# Mutating a minibinder against ribosomal protein eL19

Our target is the large ribosomal subunit protein eL19, from the TACK group: MVNVKNKRRLIARYLGVGIDRVWIDPEAVDEVMDIDTREDVMILIRRGIVKVKNISGQQHRIRKRKRGPGSRKGPKTSRMSKKELWMQRVRAQRKFLRYLRDKGLLTRKQYRLLYRRVKGGMFRSKAHLLDYIKETIWR

Our starting binder has 86 residues: QEDEEEEEEQRKVQRKFLDMMVDFVEELERAKRGGESRRSLRRRLESFRSEFREAVKSPPSKKFKKAAKRALKYFDIFIEFFLDDD

Predicted starting complex, target first:
Amino acid sequence: MVNVKNKRRLIARYLGVGIDRVWIDPEAVDEVMDIDTREDVMILIRRGIVKVKNISGQQHRIRKRKRGPGSRKGPKTSRMSKKELWMQRVRAQRKFLRYLRDKGLLTRKQYRLLYRRVKGGMFRSKAHLLDYIKETIWR
Amino acid sequence: QEDEEEEEEQRKVQRKFLDMMVDFVEELERAKRGGESRRSLRRRLESFRSEFREAVKSPPSKKFKKAAKRALKYFDIFIEFFLDDD
């Protein structure tokens, strides 16, 4: 049996959460055993090998080490403003539309219409946008 | 009768595919808000693709098989987009 308990504790320390909240992918335990630094822990989190369990729907967020330019505060990205979240959503949806156009799944006219509607806030998520496309275009 | 069975099976697979995609995108976005890792999300995507491949293992026609191959290719594109967007 591989001794992951020490690595589990190390991960919990770096994340600032209780050991019980640390989830480790059993298929990737070997990659967890290779961890030596705090940066390695963050990489594993981004890869999906390690995550923090939180059931309440209001969970202690895993902070991304990467910080964009500007006035982002300390390590807590949970403080993103509503407008930053909205802009993120718009950019993600528009990138998705471009991808669909390039793959031939949307015509140029359809792309332009959806592009404007995304900025107008018509879609709350990529899932919502996809459902709309499914019902109106891919029907 | 053969054409009717083929059309019905094609509609069934197409509907299943589209429904699975919408549900899966919702699941991915929920998991991302819950802090699920990129590797875990990739595993979900790969598992989902396997389920879809099993669902279309016995295609009733060449057109159906071609549509299923497109759907799988579309999943690969979505996986790249979703992971890169994070």

The site is mostly helical. Binder helix 1 lies along target residues K126 to W138, while helix 4 meets the target around F96, Y99, L105 and K126. Every structure and binding change you will meet comes from computation, not measurement. Each mutant is compared with its parent, the best design so far.

## E to F at position 29

With this mutation, predicted binding appears diminished. Binder E29, on helix 1, hydrogen-bonds to the backbone of target K126 and rests against that residue. Phenylalanine cannot supply that bond, which may explain why the mutant finds no convincing pose. We keep the parent.

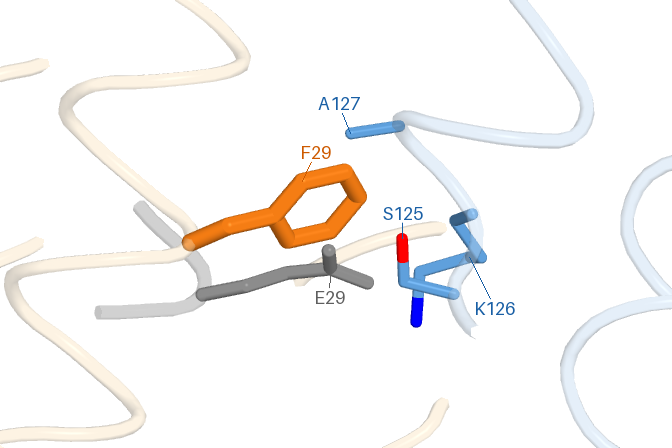
E to F at position 29, overlaid on the parent's pose near target S125, K126 and A127, with the old side chain gray, the new orange and target residues blue. Here and below, any dashes link polar atoms that lie close in one sampled model; the description keeps to bonds found in a majority of the models.

## E to D at position 29

Next to the parent, this mutant is predicted to bind worse. Its placement is uncertain too. Aspartate keeps the charge but is a carbon shorter, so reaching the target's K126 backbone seems to take length as well as polarity. E29 stays.

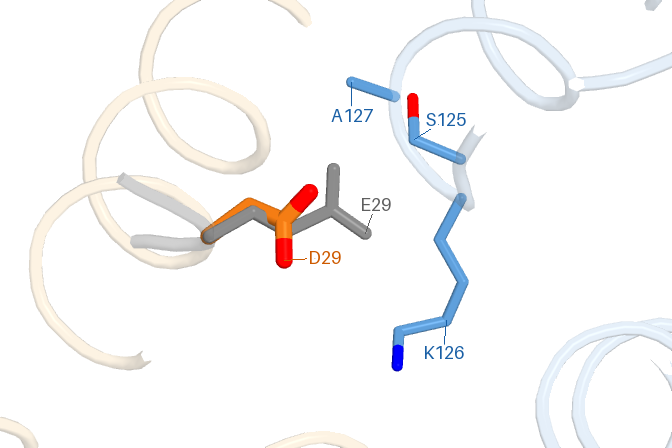
E to D at position 29, overlaid on the parent's pose near target S125, K126 and A127.

## D to E at position 19

When we introduce this mutation, the modelled complex is weaker. Binder D19, on helix 1, forms a salt bridge with target K134. Glutamate preserves the charge, yet no reliable pose emerges; perhaps the longer side chain fits poorly here. We discard it.

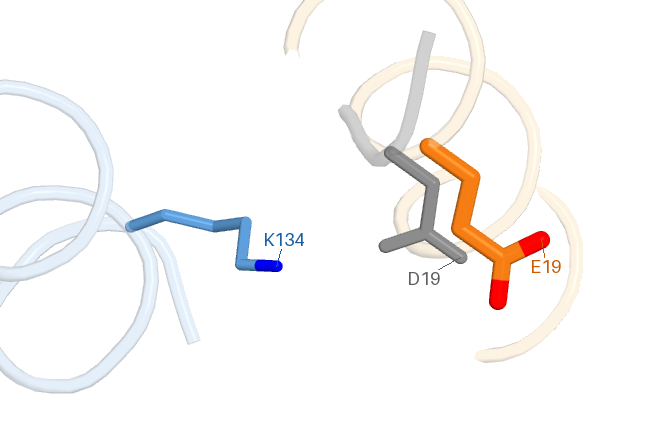
D to E at position 19, overlaid on the parent's pose beside target K134.

## Q to G at position 14

Here, predicted recognition is poorer than in the parent. Binder Q14 only grazes target W138, so that contact hardly explains why the pose becomes doubtful. Glycine may instead loosen helix 1. We keep Q14.

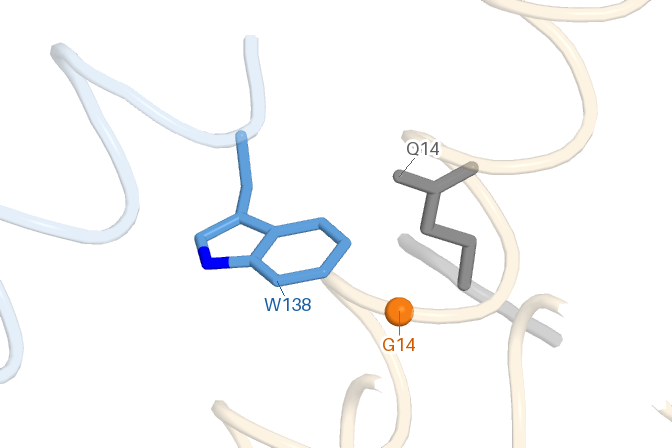
Q to G at position 14, beside target W138.

## I to E at position 77, D to E at position 85

Carrying both mutations, the binder is expected to be weaker. On helix 4, I77 nestles against target Y99 and K103, and D85 pairs with target K126. A charge replacing nonpolar packing is a plausible cost, but we cannot separate the mutations, and the mutant has no dependable pose. Neither stays.

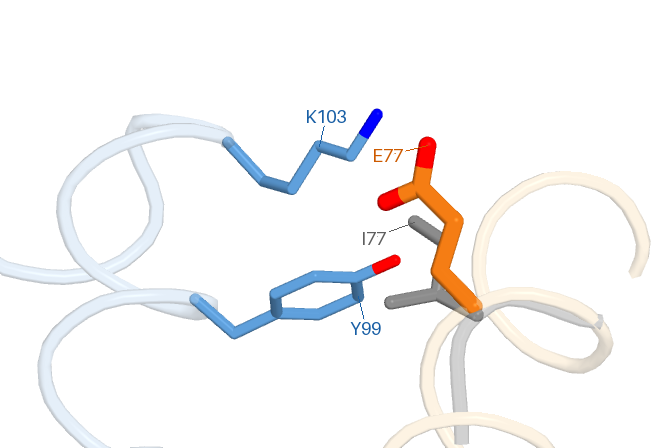
I to E at position 77, overlaid on the parent's pose near target Y99 and K103.

## E to V at position 26

With valine here, computed binding appears diminished. Binder E26 just brushes target A127, too little to explain the uncertain docking that follows. Valine's lower preference for helices might contribute. The parent stands.

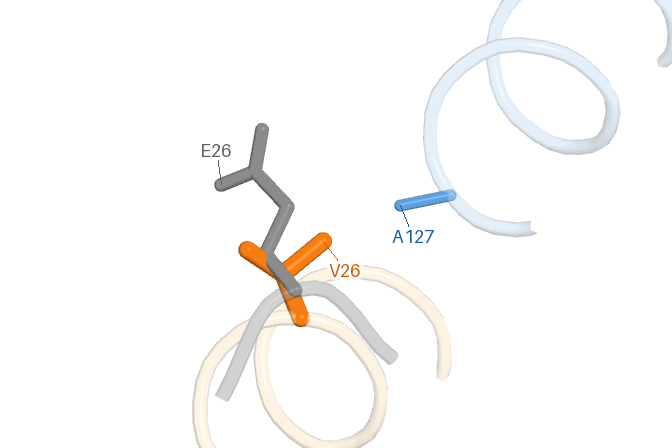
E to V at position 26, overlaid on the parent's pose beside target A127.

## D to S at position 86

Next to the parent, this mutant is predicted to bind better. Neither residue at the binder's tip holds a steady target contact. The pose shifts, and binder D85 actually loses its salt bridge to target K126, so the contacts leave the gain unexplained. This becomes our parent.

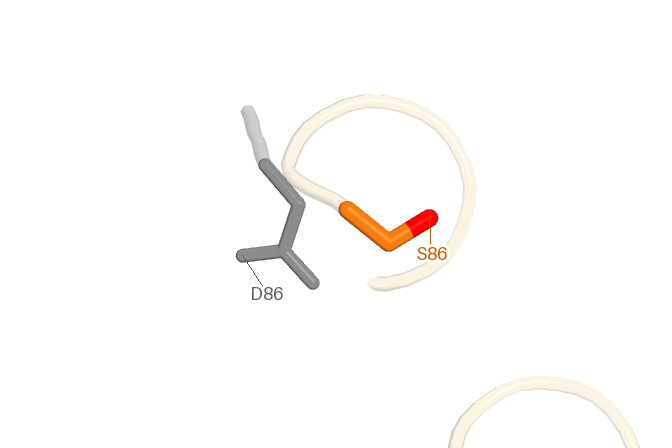
D to S at position 86, with the old binder overlaid on the new pose and no target residue close enough to draw.

## Q to R at position 14

When arginine is introduced, the modelled complex is about as tight as before. Binder Q14 has no lasting contact in this parent. In a shifted pose, R14 hydrogen-bonds to the backbone of target R139, and binder R15 settles against target K134. Extra contacts, then, need not improve a prediction. We retain Q14.

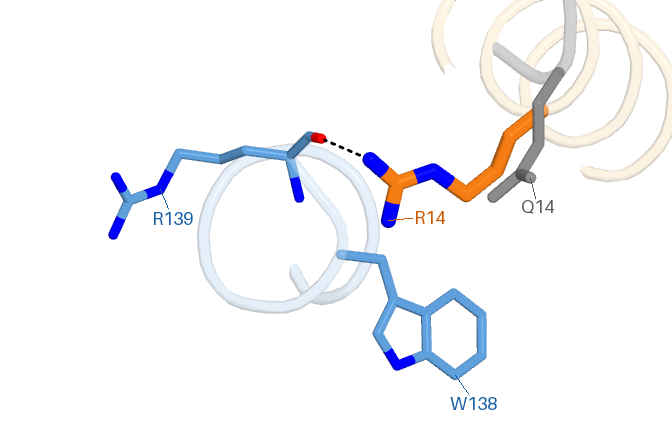
Q to R at position 14, near target W138 and R139.

## R to N at position 39, Y to V at position 74

In this mutant, predicted recognition is poorer than in the parent. Binder R39, on helix 2, has no stable contact now, whereas Y74, on helix 4, leans on target L105. Valine may be too small to replace that ring, though either mutation could underlie the unresolved pose. We drop both.

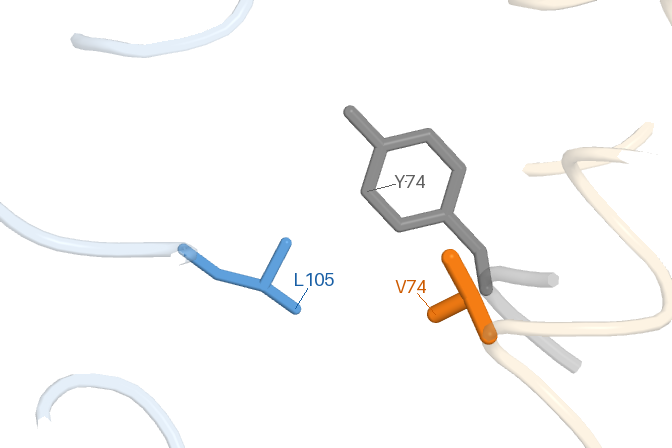
Y to V at position 74, overlaid on the parent's pose beside target L105.

## R to Q at position 15

Carrying glutamine here, the binder is expected to be weaker. In this parent, R15 forms a salt bridge with target E135. Q15 instead hydrogen-bonds to the backbone of target W138, and the shifted pose brings binder V22 against target K134. These gains apparently do not repay the lost charge pair. The parent stands.

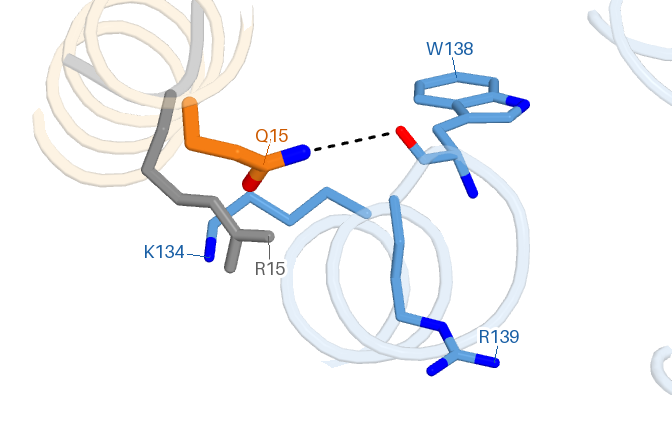
R to Q at position 15, with the old binder overlaid on the new pose near target K134, W138 and R139.

## L to Y at position 18

With tyrosine present, predicted binding appears greatly diminished. Binder L18, on helix 1, fits against target K134 and W138. A larger, rigid ring with a hydroxyl probably crowds that space, although the mutant gives no trustworthy pose to inspect. L18 stays.

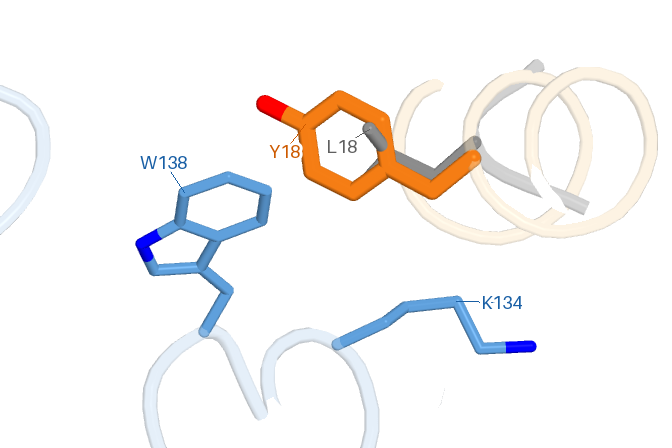
L to Y at position 18, overlaid on the parent's pose near target K134 and W138.

## D to S at position 19, F to I at position 78

Next to the parent, this mutant is predicted to bind better. Binder D19 pairs with target K134 but also sits near the like-charged target E135. Serine hydrogen-bonds to the lysine and presumably relieves that repulsion. On helix 4, F78 contacts target L100, L130 and W138; the smaller I78 keeps the latter two and exchanges L100 for F96.

As the pose shifts, target W138 loses contact with binder L18 but gains packing from binder Y74 and a backbone hydrogen bond from binder Q14. We cannot credit either mutation alone, and both go forward.

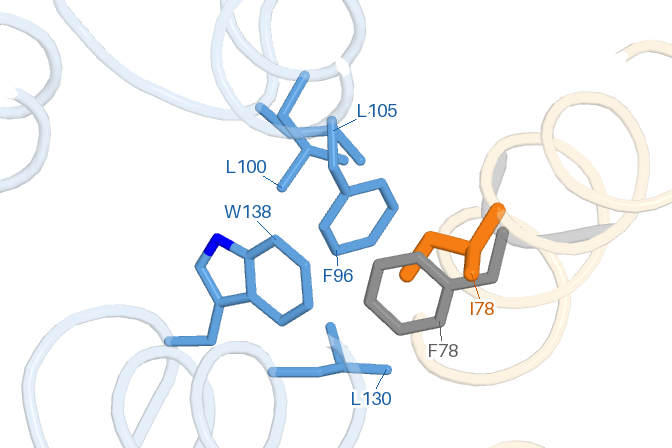
F to I at position 78, with the old binder overlaid on the new pose among target F96, L100, L105, L130 and W138.

## V to N at position 22, E to L at position 51

When these are introduced, the modelled complex is much weaker. Binder V22 sits against target L130 and D131, while E51, on helix 2, makes no regular contact. A polar amide against the target's leucine is the likelier culprit, but the mutations come together and no clear pose results. We keep neither.

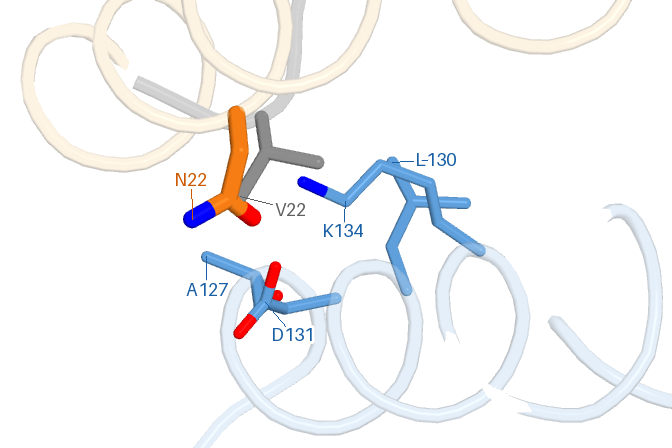
V to N at position 22, overlaid on the parent's pose near target A127, L130, D131 and K134.

## R to Q at position 15, E to Q at position 80

In this mutant, predicted recognition improves over the parent. Binder R15 now only skims target K134, E135 and R139. In a shifted pose, Q15 hydrogen-bonds to the target's K134 and W138 backbone, and also bonds to and lies against K134 itself. Binder position 80 grazes target Y99 before and after.

Why does glutamine at 15 fare differently this time? Perhaps because there is no longer a salt bridge to lose, though Q80 may contribute too. Both go forward.

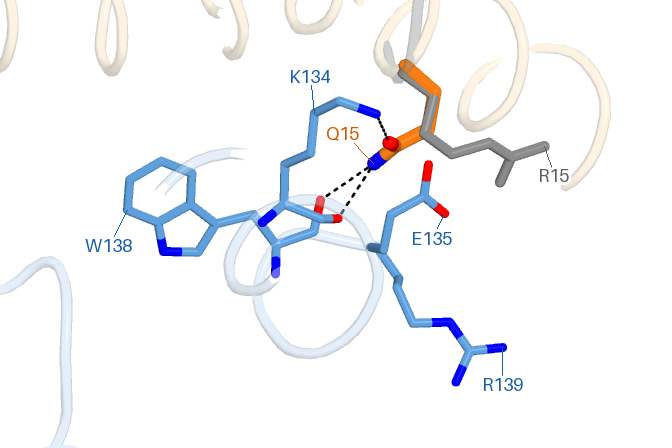
R to Q at position 15, with the old binder overlaid on the new pose near target K134, E135, W138 and R139.

## R to K at position 38

Carrying lysine here, the binder is expected to perform about like the parent. This helix 2 position keeps its charge, and neither side chain engages the target steadily. We retain R38.

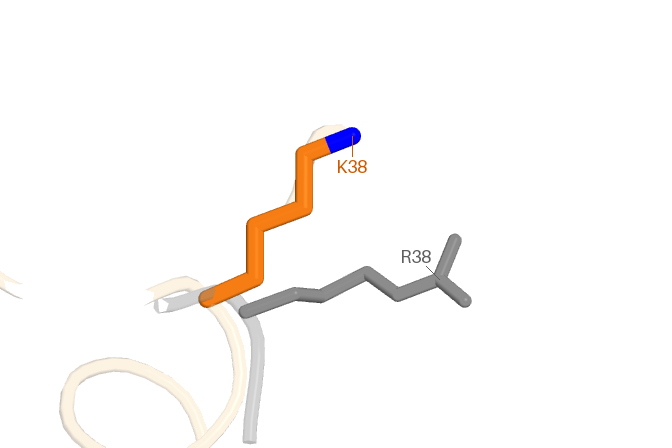
R to K at position 38, with no target residue close enough to draw.

## F to Y at position 48, R to L at position 53

With this pair, computed binding appears diminished. Neither helix 2 position has a persistent target contact in the parent. The pose moves, bringing binder Y48 against target R46 and binder I78 against target L105, while L53 remains unengaged. The added contacts do not explain the decline. We discard both.

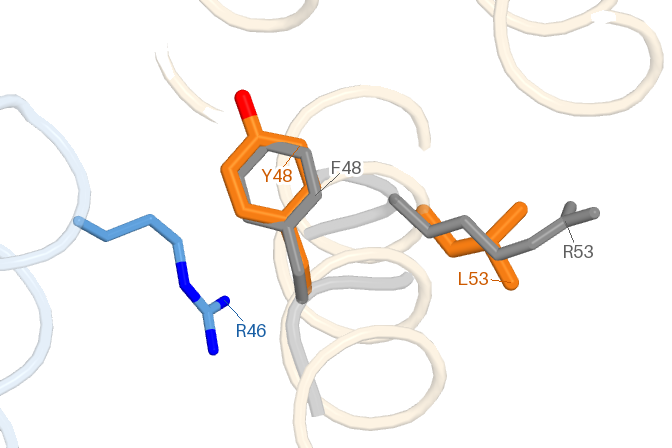
F to Y at position 48 and R to L at position 53, with the old binder overlaid on the new pose near target R46.

## F to M at position 24

Next to the parent, this mutant is predicted to bind better. Neither side chain at this helix 1 position contacts the target consistently, but binder L18 regains its packing against target W138. Flexible methionine may act indirectly, letting the helix settle differently. We adopt it.

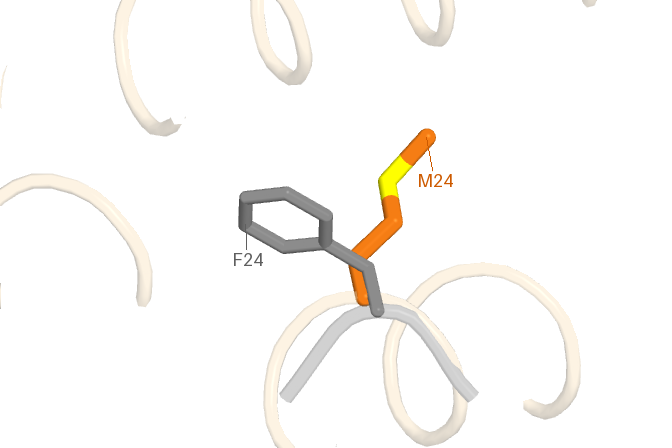
F to M at position 24, with the old binder overlaid on the new pose and no target residue close enough to draw.

## E to D at position 6, D to N at position 85

When these are introduced, the modelled complex is about as tight as the parent's. Binder position 6 has no steady contact either way. Binder D85 now forms a salt bridge with target K95, and N85 substitutes a hydrogen bond, suggesting that a neutral partner can serve. We keep the parent.

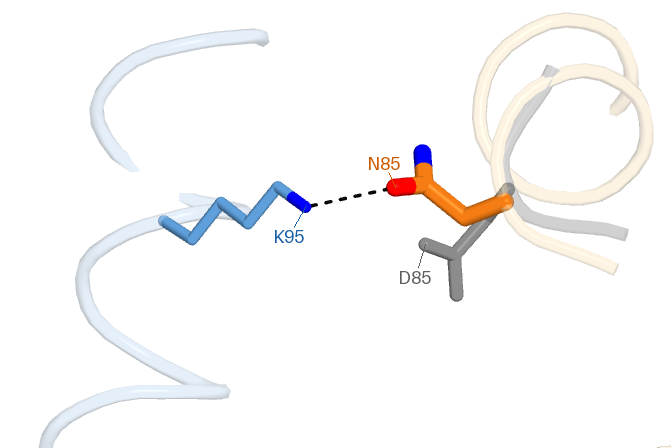
D to N at position 85, with the old binder overlaid on the new pose beside target K95.

## The best design

Our best design carries Q15, S19, M24, I78, Q80 and S86: QEDEEEEEEQRKVQQKFLSMMVDMVEELERAKRGGESRRSLRRRLESFRSEFREAVKSPPSKKFKKAAKRALKYFDIIIQFFLDDS

It is predicted to bind far better than the start, with a confidently modelled interface.

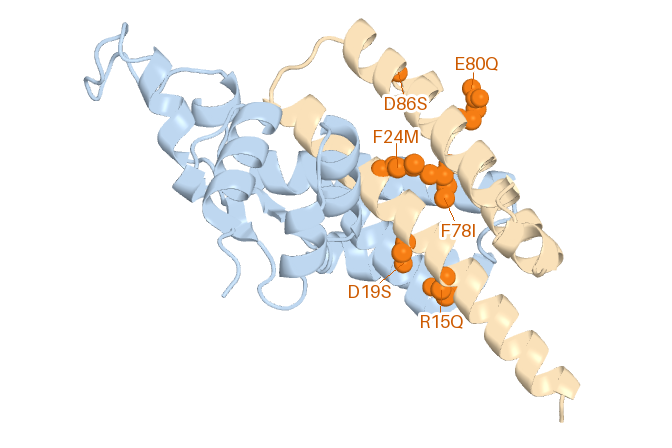
The final complex, with the target pale blue, the binder pale orange and side chains that differ from the start as orange spheres.

## What this target wants

The predictions favor nonpolar packing from two helices. On binder helix 1, L18 meets target K134 and W138, while M21 and V22 cover target L130. On helix 4, Y74, I77, I78, F81 and F82 together cover target F96, Y99, L105, L130 and W138.

Around that patch, they favor well-placed polar groups. Glutamines at binder positions 14 and 15 bond to the target backbone at W138, and a small, neutral serine at 19 meets target K134, though Q15 and S19 each gain only in paired mutants. Binder position 29 seems to need glutamate's reach to the target's K126 and A127 backbone, and it also pairs with the K126 charge. At 85, either an acid or an amide appears to suit target K95.

They discourage tyrosine at binder position 18, glycine at 14, glutamate at 19, valine at 26, and aspartate or phenylalanine at 29. More tentatively, avoid polar residues at 22 and 77 and a small one at 74. Finally, look beyond the contacts: M24 and S86 each improve predicted binding without steadily touching the target.